# Replacements in a minibinder against a DUF4365 domain-containing protein

The target is a DUF4365 domain-containing protein from Alphaproteobacteria.

Target sequence: MITKQHTQECLSRAFIHAVAGRAGVNFNLGSAFDYGFDGQFRPVKIRNGRRNDSGFPLDFQLKATTDWEHDGGFVVYDLEAKTYNDLVGREPAEIGAVLILLCLPKDEAEWLVFQEDRLELRRCCYWERLVGAPTDNLETKRIRIPRTNLLTVESLNAILDHERSRRLGL

Starting binder sequence: GRRRDFNFPFFGVGFSPEEQRVRALIQLYFNEVEALREGRGRGSREYRRERRILIRKLREFLKNPNLSEEFKEFIRSVLAYVSQ

Predicted structure:
């Protein structure tokens, strides 16, 4: 049987499939040779009667954890220092990147709950567009994500709209 | 500091899908403006540019007839905060 960590990763990918699919947003997950991101959202638009990539993708790092805490209006998480540096280190002219963090309950029996009329993936994903200087930390960088940064159909569309606007200078 | 203590209203109940989307957009611009203020300072070209963009977007949203007056009060509070 696969590890608990690999199960958490599978659940985070399932969340991305669900939210992106419901939003009508395409995406690719990275391969073993992708450097500096785990996947890429690829918005779709209609051009000349055909669906095409919009030309304004957004990279994402996808993490899942049971080791998170609420601290006032924030979720606190210790992100791997290399991942943090990859996210903040992009040049303004490059494709942007966001962190997506699946926060699971400590009890693995609560992670995925089945009913005849619904499937529950417990709790939620948070998103954050990290900005700042790279860290010299050897292992992790503690980050604080606003608790209101829930990943939903609405916020995913806003994140992608913001990236397009950023690239166009609007 | 206190700059990161500006609390956005809770997400969901009472806000339409359009309002939820606009709230997420405002959060993105606000976080960029606040990060630039902390990292580059109020005098930097980067901060002044991003602040101007956010202020313009907030004013555009205030003209949107699909946003409720309750939601527009939130927008006005953000505008007041970032304008100082």
């Amino acid at each position: 049987m696969i590890t608990k960590q690999h199960t958490q990763e599978c659940l985070s990918r399932a969340f991305i499939h669900a939210v992106a699919g419901r939003a009508g947003v395409n995406f690719n997950l990275g391969s073993a040779f992708d450097y500096g991101f785990d996947g890429q959202f690829r918005p779709v638009k209609i051009r000349n009667g055909r669906r095409n990539d919009s030309g304004f993708p957004l990279d994402f790092q996808l993490k899942a954890t049971t080791d998170w805490e609420h601290d006032g209006g924030f979720v606190v998480y210790d992100l791997e220092a290399k991942t943090y540096n990859d996210l903040v280190g992009r040049e303004p002219a490059e494709i942007g990147a966001v962190l997506i963090l699946l926060c699971l309950p400590k009890d693995e029996a609560e992670w995925l709950v089945f009913q005849e009329d619904r499937l529950e993936l417990r709790r939620c994903c948070y998103w954050e567009r990290l900005v700042g200087a790279p860290t010299d930390n050897l292992e992790t960088k503690r980050i604080r994500i606003p608790r209101t940064n829930l990943l939903t159909v609405e916020s995913l569309n806003a994140i992608l709209d913001h990236e397009r606007s950023r690239r166009l200078g609007l | 500091g206190r700059r990161r203590d500006f609390n956005f209203p809770f997400f969901g109940v009472g806000f339409s899908p359009e309002e939820q989307r606009v709230r997420a957009l405002i959060q993105l611009y606000f976080n960029e403006v606040e990060a630039l203020r902390e990292g580059r300072g109020r005098g930097s070209r980067e901060y002044r540019r991003e602040r101007r963009i956010l202020i313009r977007k907030l004013r555009e949203f205030l003209k949107n007839p699909n946003l409720s007056e309750e939601f527009k009060e939130f927008i006005r509070s953000v505008l007041a905060y970032v304008s100082q």

All structures and outcomes here are computed by a structure prediction model, not measured, and real binding may differ.

## p.Ala35Ser

What does p.Ala35Ser do in the binder's first helix? Predicted binding is essentially unchanged. Serine rests against the target's Val131 just as alanine does, and its hydroxyl finds no hydrogen-bond partner on the target. Elsewhere, binder Gln20 loses touch with target Glu154. Either small side chain seems to fit, and the starting design stays.

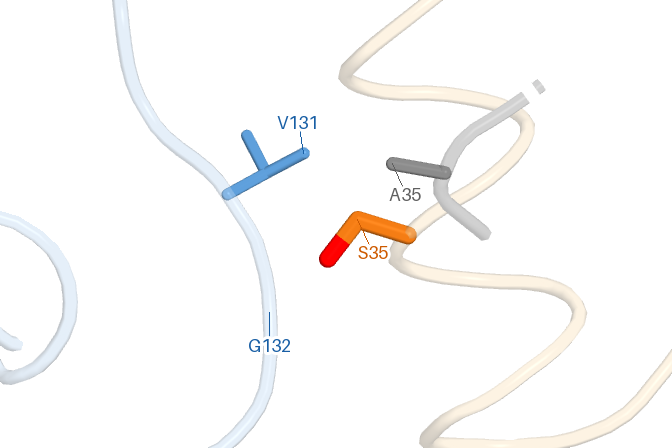
The p.Ala35Ser site beside target Val131 and Gly132, with the old side chain gray, the new one orange and target residues blue. The close-ups each come from a single predicted structure, whose polar contacts are dashed; the description keeps to bonds found in a majority of the models.

## p.Arg21Phe

How does p.Arg21Phe, earlier in that helix, fare? It improves predicted binding. Arginine lies against the target's Ala158 and forms a salt bridge with Asp161. Phenylalanine gives up the charge pair but covers Asn157, Ala158 and Asp161 on a target helix. A broad ring shielding this surface may be worth more than a salt bridge competing with water. This mutant becomes the best design so far.

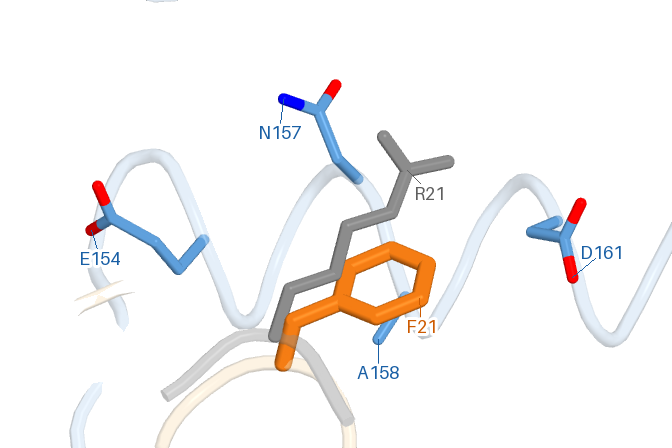
Binder p.Arg21Phe with target Glu154, Asn157, Ala158 and Asp161.

## p.Pro9Gln

Does p.Pro9Gln, in the binder's N-terminal loop, make a difference? Predicted binding is about the same. Proline only grazes the target's Thr148, and glutamine makes no lasting contact, so there is apparently little at stake. The replacement is not kept.

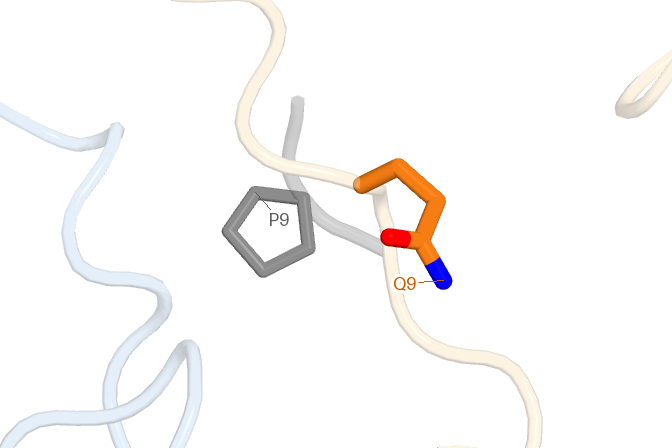
Binder p.Pro9Gln, with the old binder laid onto the new pose and no target residue close enough to draw.

## p.Leu25Met and p.Asn31Asp

What happens when p.Leu25Met and p.Asn31Asp enter the first helix together? Predicted binding is reduced, and both are dropped. Beforehand, Leu25 sits against the target's Ala158 and His162, while Asn31 brushes Glu128 and Val131. The mutant cannot be placed reliably, so its contacts are unknown. Aspartate might repel Glu128, but its effect cannot be separated from methionine's.

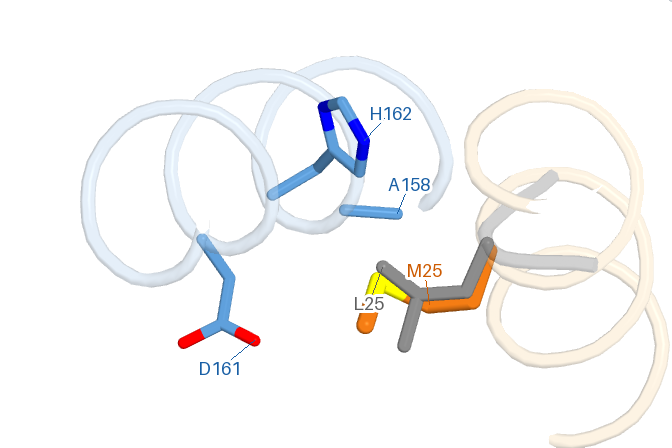
Binder p.Leu25Met with target Ala158, Asp161 and His162.

## p.Phe11Met and p.Leu25Phe

And p.Phe11Met in the loop, paired with p.Leu25Phe in the helix? This pair reduces predicted binding and is set aside. Phe11 had only a faint contact with the target's Thr148, whereas Leu25 lay on Ala158 and His162. With no trustworthy placement for the mutant, crowding by the new ring is only a guess, and the loop replacement may also contribute.

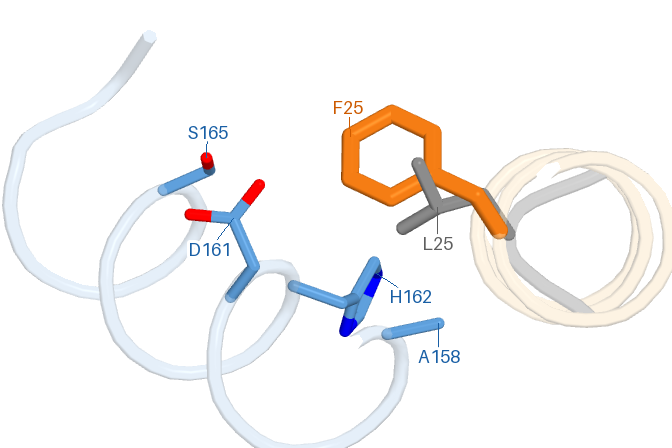
Binder p.Leu25Phe with target Ala158, Asp161, His162 and Ser165.

## p.Pro17Arg and p.Leu25Arg

What comes of putting p.Pro17Arg and p.Leu25Arg into the first helix? Predicted binding is reduced, so neither is kept. Arg17 retains proline's contact with the target's Glu154 and adds a salt bridge to it. Arg25 retains leucine's contacts with Ala158 and His162, reaches Asp161 and hydrogen-bonds to Ser165.

These added contacts do not explain the decline. Immobilizing long, charged side chains and stripping away their water may cost more than it returns, though neither arginine is tested alone.

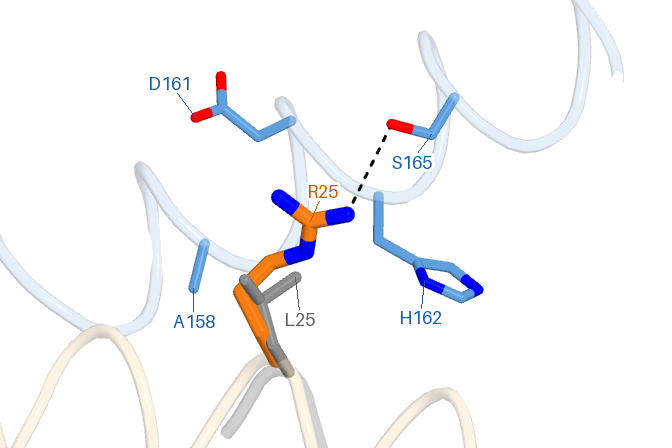
Binder p.Leu25Arg with target Ala158, Asp161, His162 and Ser165.

## p.Phe21Leu

How does p.Phe21Leu compare with the best design so far? Predicted binding is sharply reduced. The ring's coverage of target Asn157, Ala158 and Asp161 gives way to an uncertain binding arrangement. Since leucine is hydrophobic too, the advantage of phenylalanine probably lies in its size or flat shape. Phe21 stays.

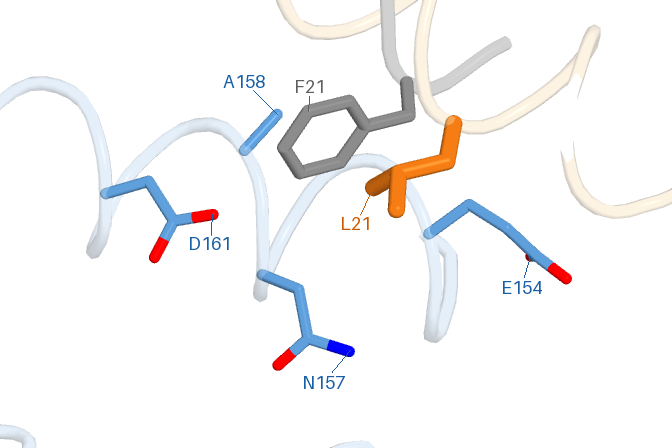
Binder p.Phe21Leu with target Glu154, Asn157, Ala158 and Asp161.

## p.Phe21Arg and p.Ala24Glu

What if p.Phe21Arg is combined with p.Ala24Glu, one helical turn along? The mutant shows greatly reduced predicted binding and is discarded. It has no dependable placement, where previously Phe21 covered the target helix and Ala24 sat against target Ser155.

Restoring arginine alone would recreate the starting design, which trails by less, so Glu24 probably adds a penalty. It brings bulk and negative charge to a close contact near the target's acidic Glu154.

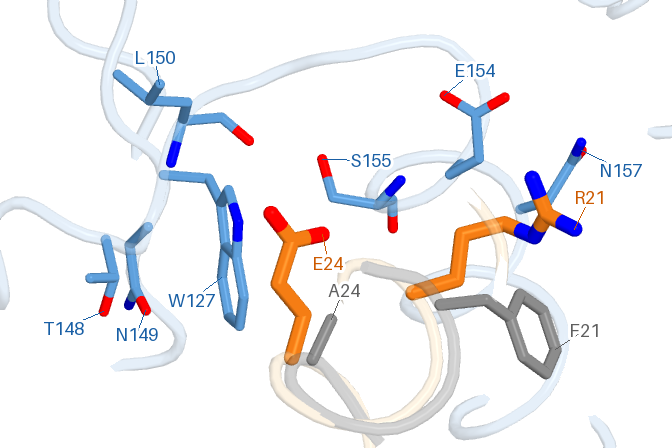
The p.Phe21Arg and p.Ala24Glu mutant laid onto the earlier design's pose, with target residues including Glu154, Ser155 and Asn157.

## p.Leu28Phe

What does p.Leu28Phe do midway along the first helix? It greatly reduces predicted binding. Leucine nestles among the target's Trp127, Arg129, Ile159 and His162, where a strand and its adjoining loop meet the helix. The mutant's position on the target is uncertain, but a plausible reading is that this recess cannot hold a rigid ring. The replacement is rejected.

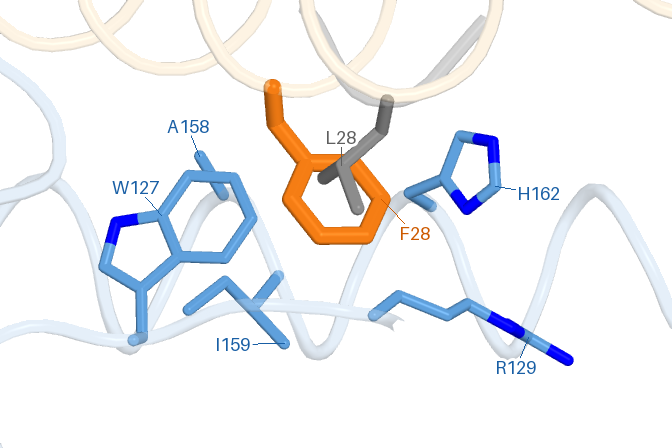
Binder p.Leu28Phe with target Trp127, Arg129, Ala158, Ile159 and His162.

## p.Leu25Ser

What is the effect of p.Leu25Ser on its own? Predicted binding is effectively unchanged. Serine gives up leucine's contact with target His162 and only skims Ala158, while binder Arg3 gains a contact with target Phe74. Either leucine's contacts are dispensable or the gain elsewhere offsets them. The best design so far keeps Leu25.

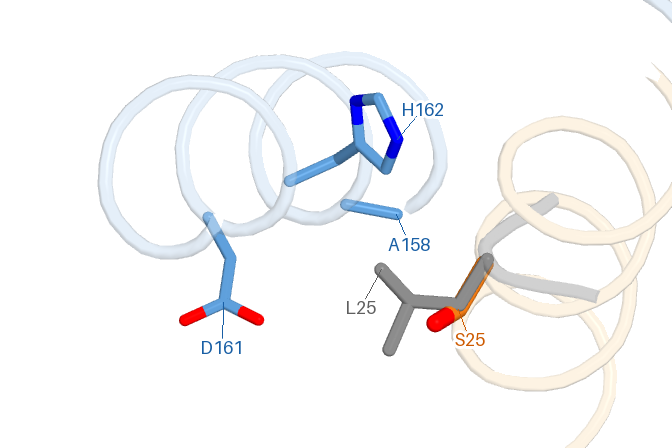
Binder p.Leu25Ser with target Ala158, Asp161 and His162.

## p.Leu25Val

And p.Leu25Val at the same position? Here predicted binding is steeply reduced, with no reliable placement, so leucine stays. Lost contact with target Ala158 and His162 is an insufficient explanation, because serine loses most of that too. Valine branches right beside the backbone, which might disturb the helix or its fit at this spot, but the cause remains unclear.

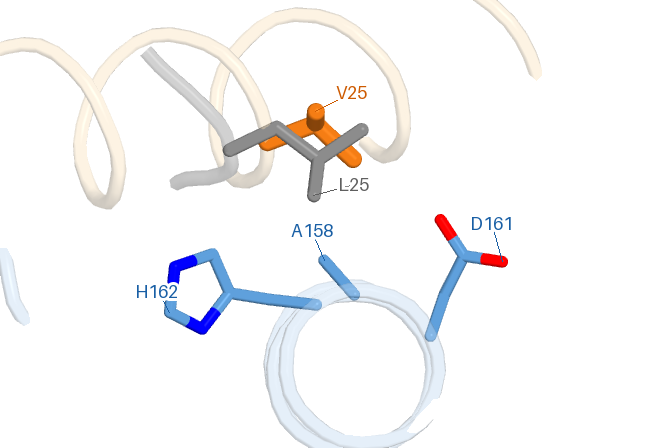
Binder p.Leu25Val with target Ala158, Asp161 and His162.

## p.Ile53Tyr

How does the binder's second helix take p.Ile53Tyr? Predicted binding is reduced. Tyrosine preserves isoleucine's contact with the target's Leu170 and adds a hydrogen bond to that residue's backbone, so the contacts do not account for the result. Leu170 ends the target chain, and a bond to a potentially mobile tail may be worth little. Ile53 is retained.

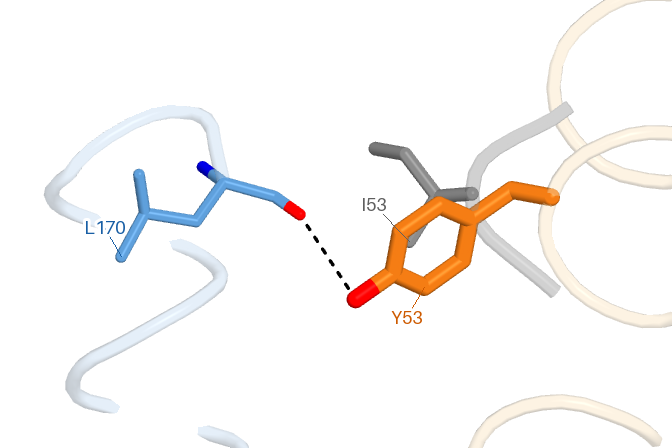
Binder p.Ile53Tyr with target Leu170.

## p.Leu28Val

What follows from p.Leu28Val, back in the first helix? Predicted binding is improved, making this mutant the best design so far. Valine keeps leucine's contacts with target Trp127, Ile159 and His162, and exchanges Arg129 for Ala158.

The whole binder also shifts. Its Arg4 meets target Phe74 and Pro146, its Ala24 takes over from Pro17 and Gln20 against target Glu154, and its Phe21 leaves target Asp161. Taken with the phenylalanine mutant, this suggests that a compact side chain at position 28 lets the helix seat better.

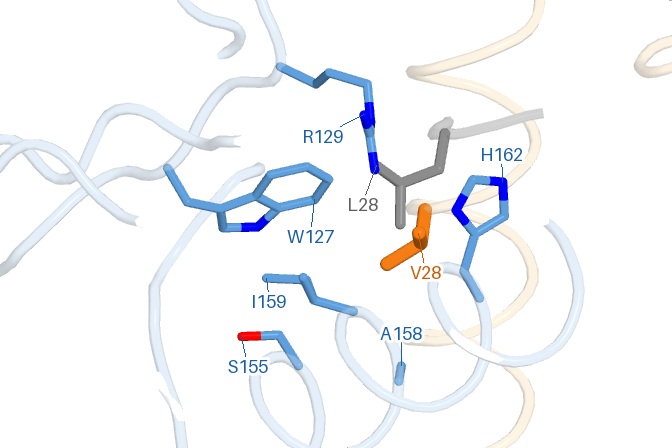
Binder p.Leu28Val with target Trp127, Arg129, Ser155, Ala158, Ile159 and His162.

## p.Phe10Glu

Does p.Phe10Glu in the N-terminal loop change anything? It improves predicted binding and is carried forward. Neither side chain touches the target consistently, so the effect appears indirect. Binder Arg4 lets go of target Phe74 and Pro146, while binder Arg3 takes up Pro146 and forms a salt bridge with target Glu128. Exchanging a hydrophobic ring for a water-loving side chain may favor a different loop arrangement.

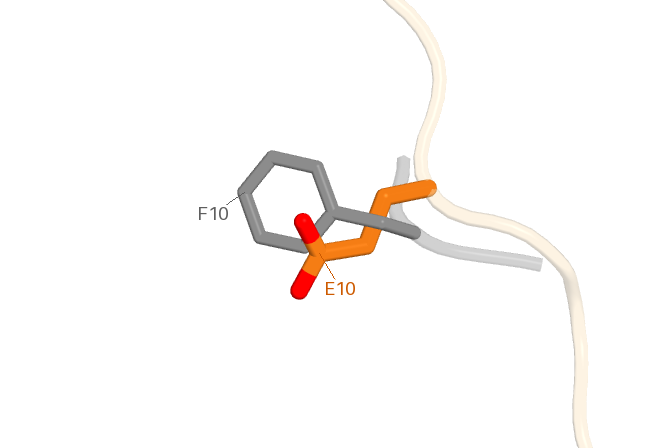
Binder p.Phe10Glu, with no target residue close enough to draw.

## p.Asn7Pro and p.Phe11Tyr

What do p.Asn7Pro and p.Phe11Tyr do together in that loop? Predicted binding is improved, and both join the best design so far. Position 7 has no stable target contact before or after, and Phe11 had none either. Tyr11, however, hydrogen-bonds to the backbone of target Thr148 and Leu150 and lies against Leu150 and Thr152.

Loops often leave backbone groups free to accept or donate hydrogen bonds, which suits tyrosine's hydroxyl. Proline may also help by stiffening the binder loop, so the credit belongs to the pair.

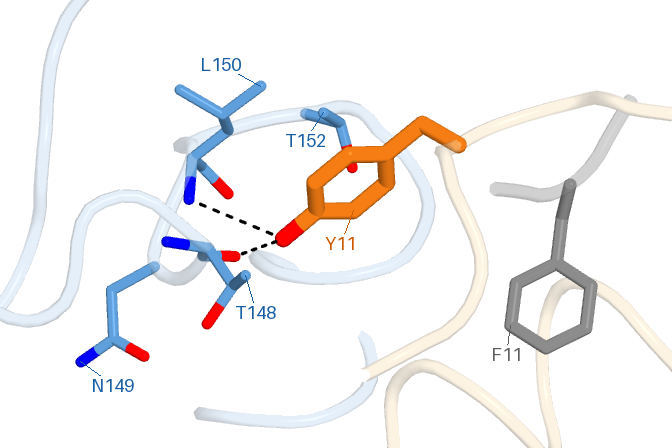
Binder p.Phe11Tyr with target Thr148, Asn149, Leu150 and Thr152.

## p.Ala24Thr

How does p.Ala24Thr fare in the first helix? Predicted binding is greatly reduced, and alanine stays. Threonine keeps alanine's contact with target Glu154 and adds Ser155, but there are losses elsewhere. Binder Tyr11 loses its hydrogen bond to the Thr148 backbone and its side-chain contact with Leu150, and binder Gln27 loses a hydrogen bond to Thr148. Extra bulk at position 24 probably nudges the binder off this target loop, consistent with the earlier glutamate mutant.

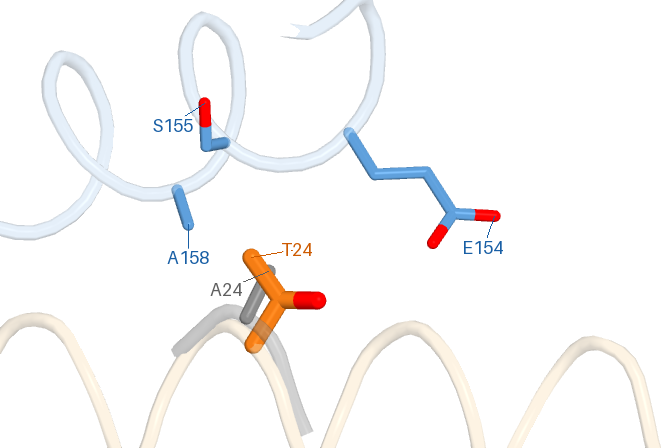
Binder p.Ala24Thr with target Glu154, Ser155 and Ala158.

## The final design

The best design overall carries p.Asn7Pro, p.Phe10Glu, p.Phe11Tyr, p.Arg21Phe and p.Leu28Val. Its predicted binding is greatly improved over the start, and its interface is modelled with confidence.

Final binder sequence: GRRRDFPFPEYGVGFSPEEQFVRALIQVYFNEVEALREGRGRGSREYRRERRILIRKLREFLKNPNLSEEFKEFIRSVLAYVSQ

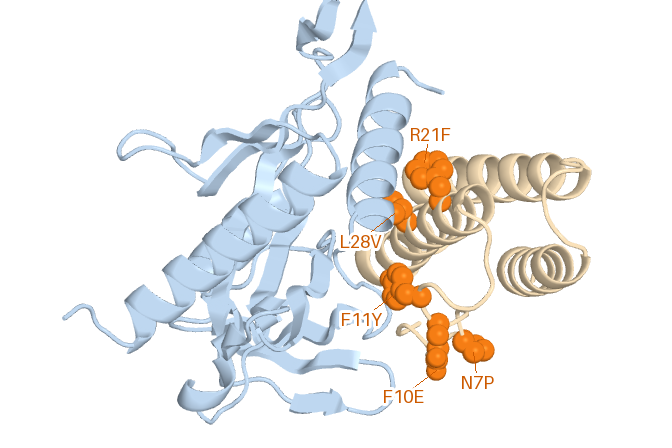
The whole final complex, with the target pale blue, the binder pale orange and side chains that differ from the start as orange spheres.

## What this target wants from a binder

The predictions favor a binder helix fitted closely against the target's helix from Glu154 to His162. Binder position 21 prefers a broad aromatic ring over target Asn157 and Ala158. Position 24 prefers tiny alanine beside Glu154, and position 28 a compact hydrophobic side chain against Trp127, Ala158, Ile159 and His162. Position 25 accepts leucine or serine, at least before the shift that accompanies Val28.

Around this core, the favored design makes polar contacts. Binder Tyr11 and Gln27 hydrogen-bond to the target loop around Thr148, binder Asn31 bonds to Glu128 and Asn149, and binder Arg3 pairs with Glu128. From the second helix, Arg49 bonds to the backbone of target Gly169 and Glu50 to His162. Most of these are not tested individually. Away from the target, glutamate is favored over phenylalanine at binder position 10.

The predictions argue against leucine at 21, added bulk at 24, phenylalanine at 28, valine at 25 and tyrosine at 53. Methionine, phenylalanine and arginine at 25 are suspect too, though each is seen only in a pair. An extra salt bridge or hydrogen bond is no guarantee of better predicted binding here, and side chains that let the helix seat closely appear to matter more.